# Side-chain substitutions in a minibinder against an isochorismatase-like protein

The target is a bacterial isochorismatase-like domain-containing protein, or possibly one domain of it: MAIWDDVLNEEDRKRFLKSNMGGTRGFGKKPALLIVDMTYGFTDSKFRLGHSETGYPAVEATAHLLKKARDKKLPVFFTKPFSEAHQSGIGLWKGGEAKSEEENTIVKQIMPRENEVILQKRRPSAFFGTSLVDMLIYHGIDCLVITGLTTSGCVRASVVDAFSYNYKVIVPEECVGDRSQISHKTSLMDIQMKYGDVLTLDEVTKWMEHAL

The starting design is a 74-residue minibinder: DDDDWIEGYFEPYRSDPENADRFDPARARRFADIMFRLARDDGDADRARRARRFLEYLDRYLALLARLRARRRR

Folding the sequences together gives this model.
Amino acid sequence: MAIWDDVLNEEDRKRFLKSNMGGTRGFGKKPALLIVDMTYGFTDSKFRLGHSETGYPAVEATAHLLKKARDKKLPVFFTKPFSEAHQSGIGLWKGGEAKSEEENTIVKQIMPRENEVILQKRRPSAFFGTSLVDMLIYHGIDCLVITGLTTSGCVRASVVDAFSYNYKVIVPEECVGDRSQISHKTSLMDIQMKYGDVLTLDEVTKWMEHAL
Amino acid sequence: DDDDWIEGYFEPYRSDPENADRFDPARARRFADIMFRLARDDGDADRARRARRFLEYLDRYLALLARLRARRRR
């Protein structure tokens, strides 16, 4: 029973089964963890774009996964928007408006270590206009485990780009969140059908413990 | 020990009575249960403390809703 079953009518479910879409790509051999935009501004309801009810559960699940990734010494990449207010840098991005220092701080539950990479981006995708691909090549990465906020926004954009570069993509469903449950579930369905594998946190952590 | 996020979790439902009908107490309790499980698995006493405080706020919020609904029926 997939998390998106209640937004997918029976007729459409049958079509997806007939097309054999949604098959698995697997975990790869050299994964990295990508944590997308888990700043206070996107997490906490006290900020315009935050939503605590969906943000903090995703943060707590990501903190558990982050602990496992660090124990296995996997490369970890964080992203956040650029802090600069200049509109020409942000362009048409509807979530990229200038943010206070507090808003643009990665939440304390997943505080980056001094040796972990923090990429600042001016667009939703973690790949667009950043050095992420360069670093992934340097580390010989073949799979990205992608967590973050929001499921339909920066997470989905980053998944599509990772897929386009032929990375295997894993999205732990508890580690992403969105204000709209319809957007959240539809985006996870599209990811599973087209771009990567949507798995539970338990499935991903079991894989990390046993395969790596 | 910053628990400001807990107040933010409930603020949309406290500030707008129309939103109270959309509040899902079972979802909130499931979140606390997950936090307790992860705290146990990771040996994270701070997460367990946050989960306990979250449940205290939940109970206070539900009690508030019950009083407000009883007042409107009178």

The site centres on a helical stretch of the target carrying Glu53, Tyr56, Pro57, Glu60 and His64, with Lys108 and Asp202 nearby. The binder meets it with helices 1, 3 and 4. All structures and binding effects described here are computed, not measured. Each design is built from the current lead, the best so far, and compared with it.

## Asp2Asn

With Asp2Asn, the design ranks far lower. Asp2, in the binder's N-terminal loop, only grazes target Lys108, and the variant has no reliable pose. Asparagine keeps the size but removes the charge, so attraction to the lysine may matter, although so faint a contact hardly explains the loss.

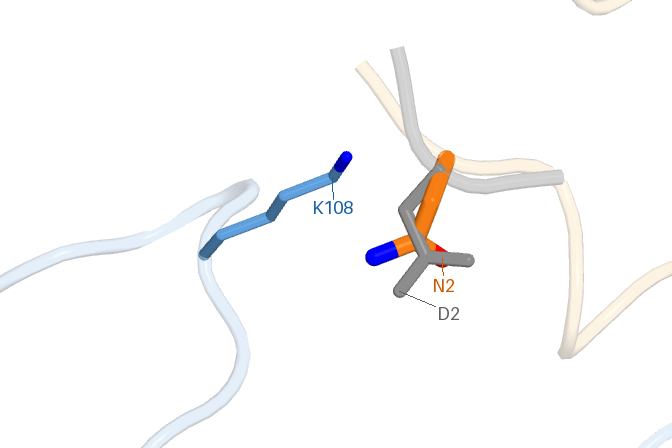
Asp2Asn near target Lys108, overlaid on the earlier pose, with the old side chain gray, the new one orange and target residues blue. These views use one predicted model apiece and draw its polar contacts as dashes; the text counts only contacts that most of the models share.

## Arg27Tyr + Phe31Gly + Leu38Met

The modelled interface deteriorates with these helix 3 substitutions. In the starting design, Arg27 forms a salt bridge with target Glu53, Phe31 covers Tyr56, Pro57 and Glu60, and Leu38 rests on His64. The variant binds in a different pose: Tyr27 reaches target Ile3, Gln181 and His184, Met38 moves to Tyr56, Glu60 and Gln109, and Gly31 makes little contact. Losing the ring may dislodge the helix, but no substitution is isolated.

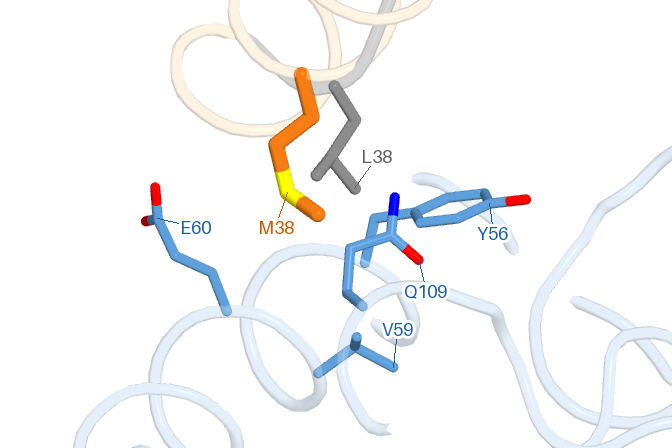
Leu38Met with target Tyr56, Val59, Glu60 and Gln109, the old binder overlaid on the new pose.

## Tyr13Phe + Arg27Ala + Asp41Glu

This design ranks higher and becomes the current lead. In helix 1, Phe13 lacks the hydroxyl of Tyr13, and the hydrogen bond to target Glu53 disappears. In helix 3, Ala27 gives up the salt bridge to the same glutamate, while the longer Glu41 packs against target His64, which Asp41 only brushed. The added reach may outweigh the lost polar contacts, though credit belongs to the set.

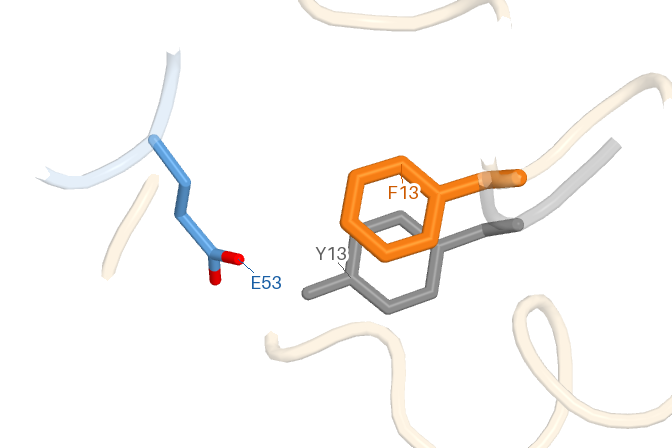
Tyr13Phe beside target Glu53.

## Glu41Lys

Predicted affinity decreases with Glu41Lys, so Glu41 stays. The lysine still lies against target His64 and adds a salt bridge to target Asp202. The contacts do not explain the decline, and an extra ion pair is evidently no guarantee of improvement.

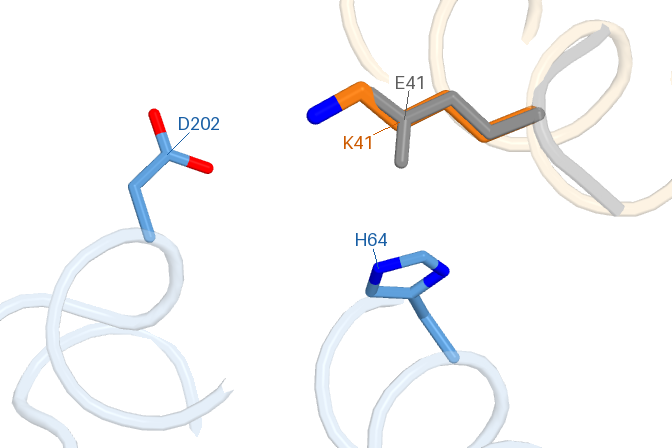
Glu41Lys with target His64 and Asp202.

## Phe13Val + Leu38Met

The predicted effect of this pair is strongly negative. Val13 loses the light touch of Phe13 on target Glu53. Met38 keeps target His64 and adds Glu60 and Ala61, while binder Tyr9 gains target Pro57. Valine, short and a poor helix former, may weaken helix 1, or flexible methionine may fit less well than leucine. The design cannot separate these possibilities.

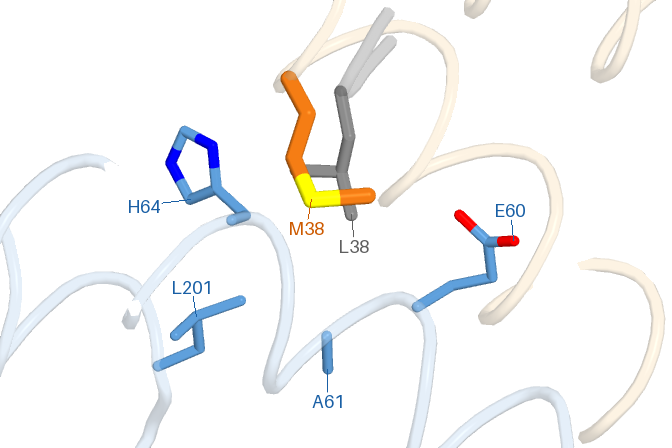
Leu38Met among target Glu60, Ala61, His64 and Leu201.

## Tyr9Phe + Asp42Lys

Here the design ranks far lower, and its placement on the target is uncertain. In the current lead, Tyr9 of helix 1 lies against target Ser52 and Glu53. Asp42 of helix 3 hydrogen-bonds to target His64 and contacts Lys67. A lysine there would plausibly be repelled by target Lys67 and Lys68, though the missing Tyr9 hydroxyl could also contribute.

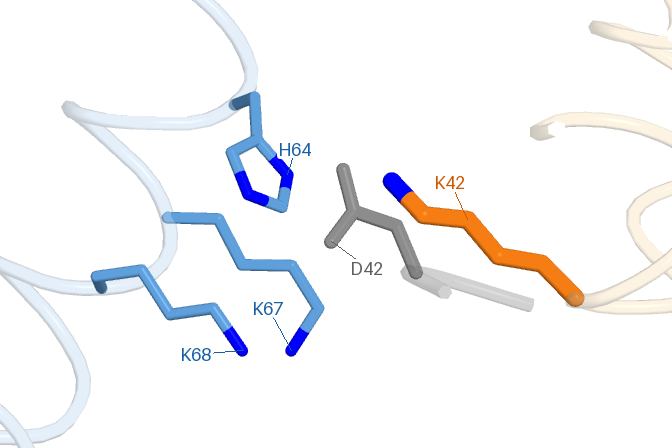
Asp42Lys overlaid on the earlier pose, with target His64, Lys67 and Lys68.

## Ile34Met

The modelled interaction gets stronger with Ile34Met, which joins the current lead. Ile34, in helix 3, has no consistent contact with the target, whereas Met34 packs against target Pro57 and Glu60. Its longer, unbranched side chain appears to span a gap that isoleucine leaves open, extending the nonpolar patch around binder Phe31.

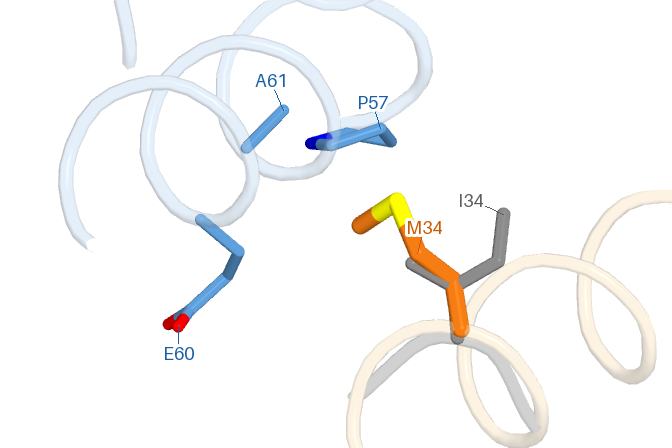
Ile34Met with target Pro57, Glu60 and Ala61.

## Phe31Leu + Glu41Arg + Arg47Leu

Together, these substitutions make the modelled interface deteriorate sharply, leaving no dependable pose. They remove the Phe31 ring from target Tyr56, Pro57 and Glu60, reverse the charge beside target His64, and eliminate the salt bridge from Arg47, in helix 4, to Glu60. Any relief of repulsion between binder Glu41 and target Asp202 does not compensate.

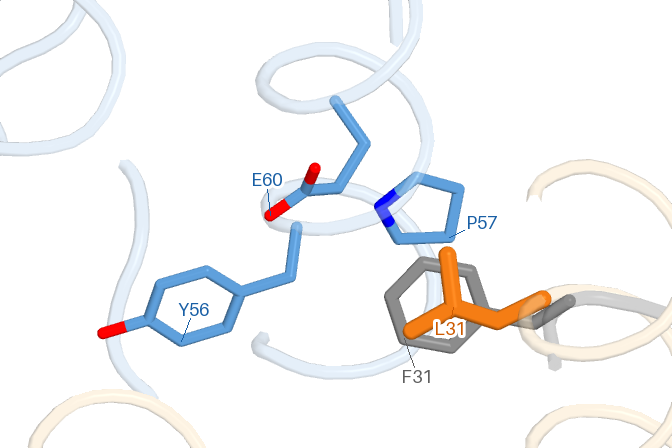
Phe31Leu with target Tyr56, Pro57 and Glu60.

## Glu18Ala + Arg53Leu

Predicted affinity increases, and both substitutions are carried forward. Neither binder position, 18 in helix 2 or 53 in helix 4, makes steady contact with the target before or after. Elsewhere, binder Asp2 settles against target Lys108 and binder Arg22 pairs with target Glu53, while binder Pro12 loses its packing on target Ser45. The benefit is probably indirect, perhaps through a small adjustment of the binder's helices.

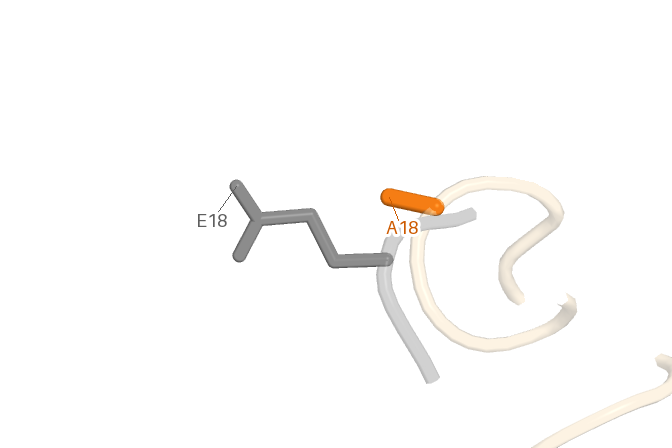
Glu18Ala, with no target residue close enough to be drawn.

## Met34Ile

Returning to isoleucine gives a design that ranks lower, so Met34 stays. The packing against target Pro57 and Glu60 vanishes. This mirrors the earlier result and supports the inference that position 34 needs reach as well as hydrophobicity.

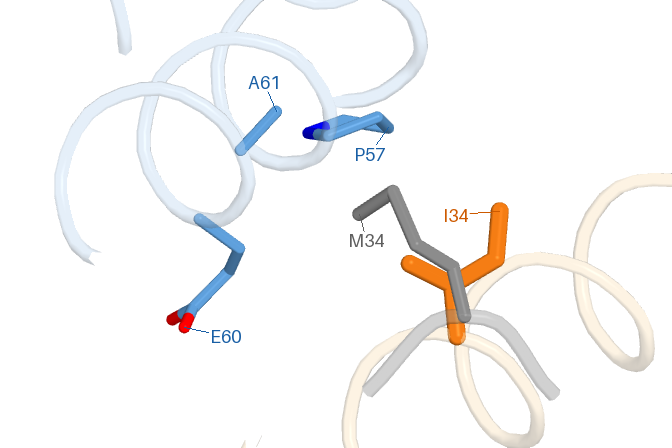
Met34Ile with target Pro57, Glu60 and Ala61.

## Arg50Asn

Arg50Asn leaves predicted affinity about the same, and the current lead is kept. Arg50, in helix 4, forms a salt bridge with target Glu60, whereas asparagine makes no steady contact. Binder Arg47 also pairs with Glu60, which may make this bridge redundant.

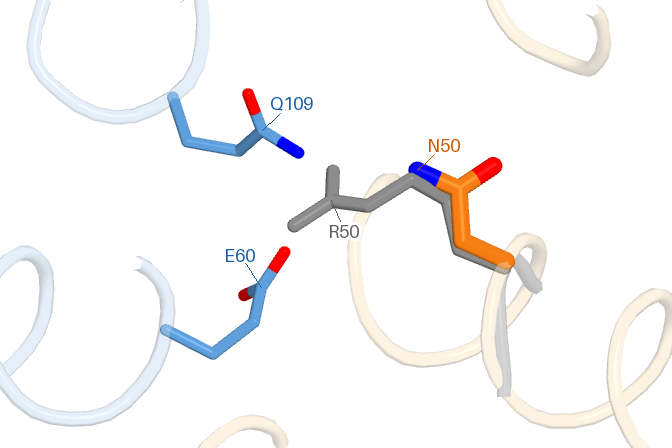
Arg50Asn near target Glu60 and Gln109.

## Arg22Leu

The predicted effect is essentially neutral, and Arg22Leu is not adopted. In helix 2, a salt bridge to target Glu53 gives way to a glancing contact. The bridge seems to add little, perhaps because pairing the charges barely repays the cost of displacing their water.

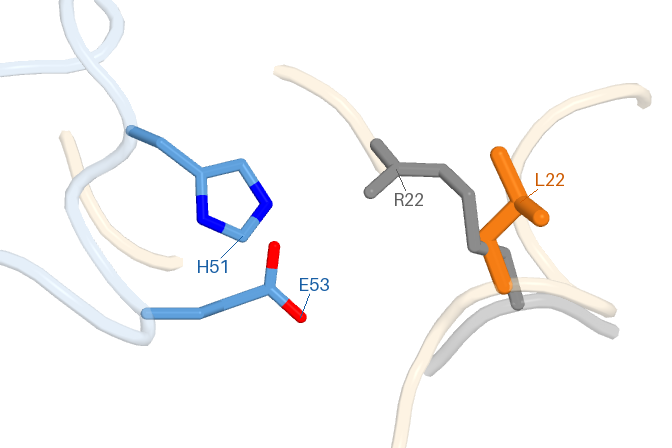
Arg22Leu near target His51 and Glu53.

## Phe13Arg

With Phe13Arg, the modelled interaction gets weaker. Phe13 packs on target Glu53 in the current lead. Arginine does so too and adds a salt bridge, but binder Arg22 loses its own bridge to that residue. The variant apparently trades one ion pair for another while sacrificing an aromatic ring.

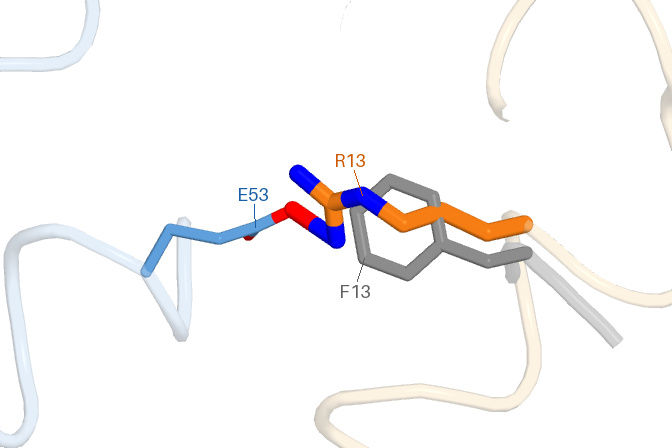
Phe13Arg beside target Glu53.

## Phe31Leu + Met34Ile

This design ranks lower. Leu31 retains target Tyr56 and Pro57, and Ile34 touches Pro57, but both lose Glu60. Binder Pro12 and Ala27 gain contacts, while those of Asp2, Phe13 and Arg22 loosen. Shorter side chains seem to cover the target helix less fully. Since Met34Ile is unfavorable alone, the cost of Phe31Leu remains unclear.

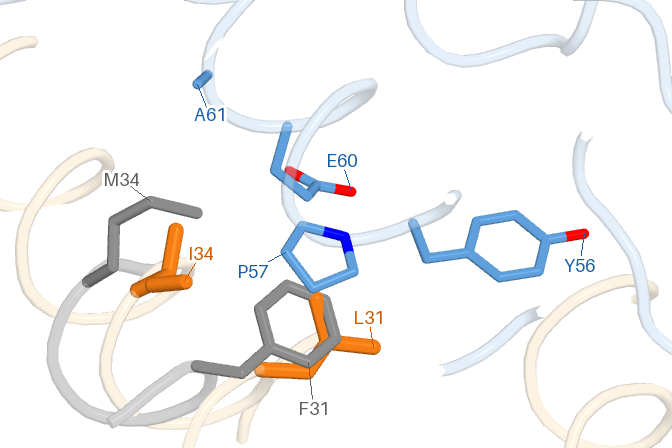
Phe31Leu and Met34Ile with target Tyr56, Pro57, Glu60 and Ala61.

## Asp2His + Pro12Leu

The predicted effect of these substitutions is negative. Asp2 holds target Lys108 through packing, a salt bridge and a backbone hydrogen bond, whereas His2 scarcely reaches it. Leu12, in helix 1, only skims target Ser45 and Glu53, much as proline skims Ser45. Loss of the acid is a plausible cause, consistent with Asp2Asn, though Leu12 may share responsibility.

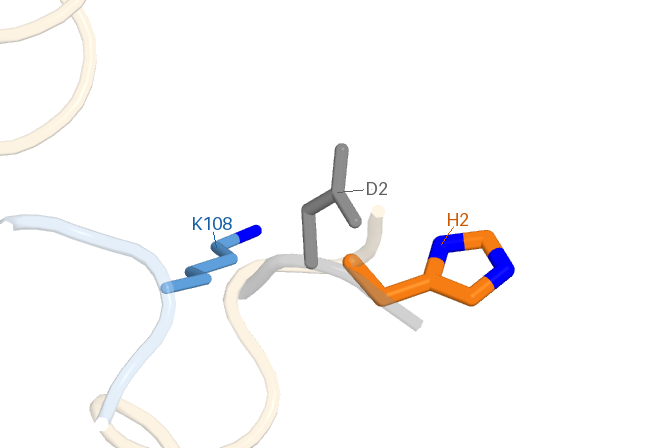
Asp2His near target Lys108.

## Phe31Ile + Arg37Tyr + Leu38Arg

Predicted affinity decreases steeply, and no convincing pose emerges. Helix 3 loses both the Phe31 ring and the salt bridge from Arg37 to target Asp202. A charged side chain also replaces Leu38, which nestles against target His64 and Leu201. Any of these changes could unsettle the interface.

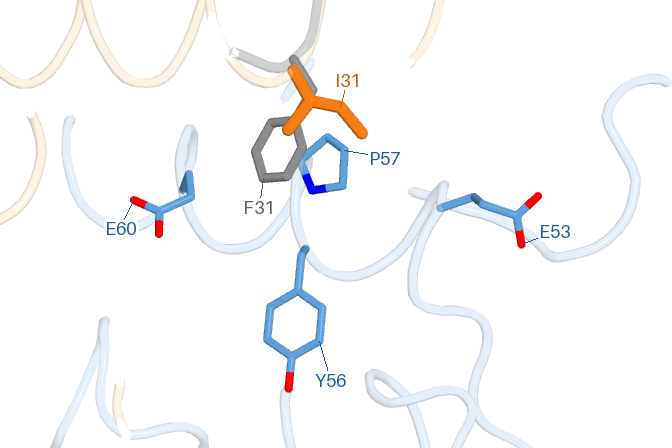
Phe31Ile overlaid on the earlier pose, with target Glu53, Tyr56, Pro57 and Glu60.

## Trp5Ile + Phe13Asn + Met35Arg

The modelled interface deteriorates greatly, and the pose shifts. In helix 1, Ile5 still contacts target Tyr56 with a smaller side chain, while Asn13 loses target Glu53. In helix 3, Arg35 replaces methionine's packing on target Glu60 with a salt bridge. Binder Asp2, Arg22 and Asp42 also lose contacts. The new ion pair apparently cannot offset the loss of so much nonpolar surface.

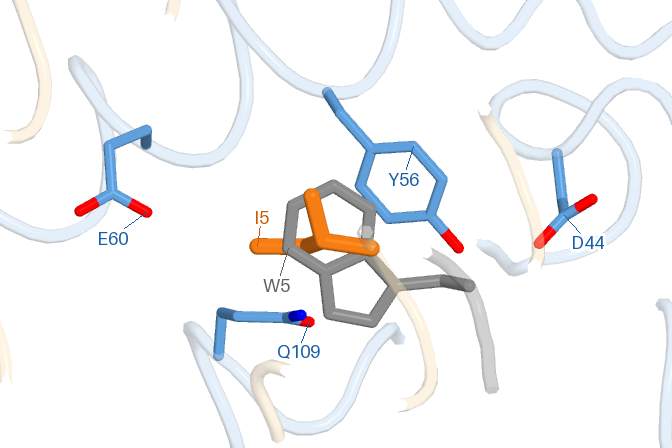
Trp5Ile with target Asp44, Tyr56, Glu60 and Gln109.

## The resulting design

The best design carries Tyr13Phe + Glu18Ala + Arg27Ala + Ile34Met + Asp41Glu + Arg53Leu. It ranks far higher than the start and has a confidently predicted interface.

Its sequence is: DDDDWIEGYFEPFRSDPANADRFDPAAARRFADMMFRLAREDGDADRARRARLFLEYLDRYLALLARLRARRRR

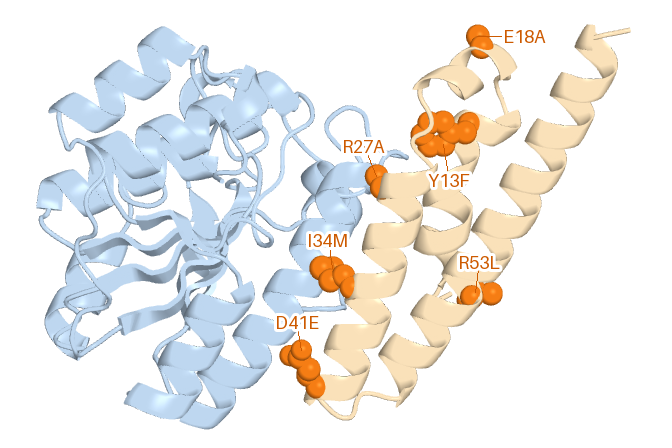
The whole complex, with the target pale blue, the binder pale orange and side chains that differ from the start as orange spheres.

## What this target wants from a binder

The predictions favor large, mostly nonpolar side chains along the target helix. Binder Trp5, Phe31, Met34 and Met35 cover target Tyr56, Pro57 and Glu60, with Leu38 against His64 and Leu201, and Tyr9 and Phe13 beside Glu53. The evidence is clearest for long, unbranched methionine at position 34 and, against arginine, for the ring at 13. The other positions change only in combinations.

Around this patch, the predictions favor acids on the binder: Asp2 facing target Lys108, Glu41 against His64, and Asp42 beside His64, Lys67 and Lys68. Binder Arg37 and Arg47 pair with target Asp202 and Glu60 and are prudent to keep, whereas Arg22 and Arg50 each appear replaceable.

The changes to avoid are shrinking the central side chains, removing the charge at position 2, making positions 41 or 42 positive, and trading nonpolar packing for a salt bridge. Although the site is rich in acids, every design that introduces an arginine or lysine ranks lower.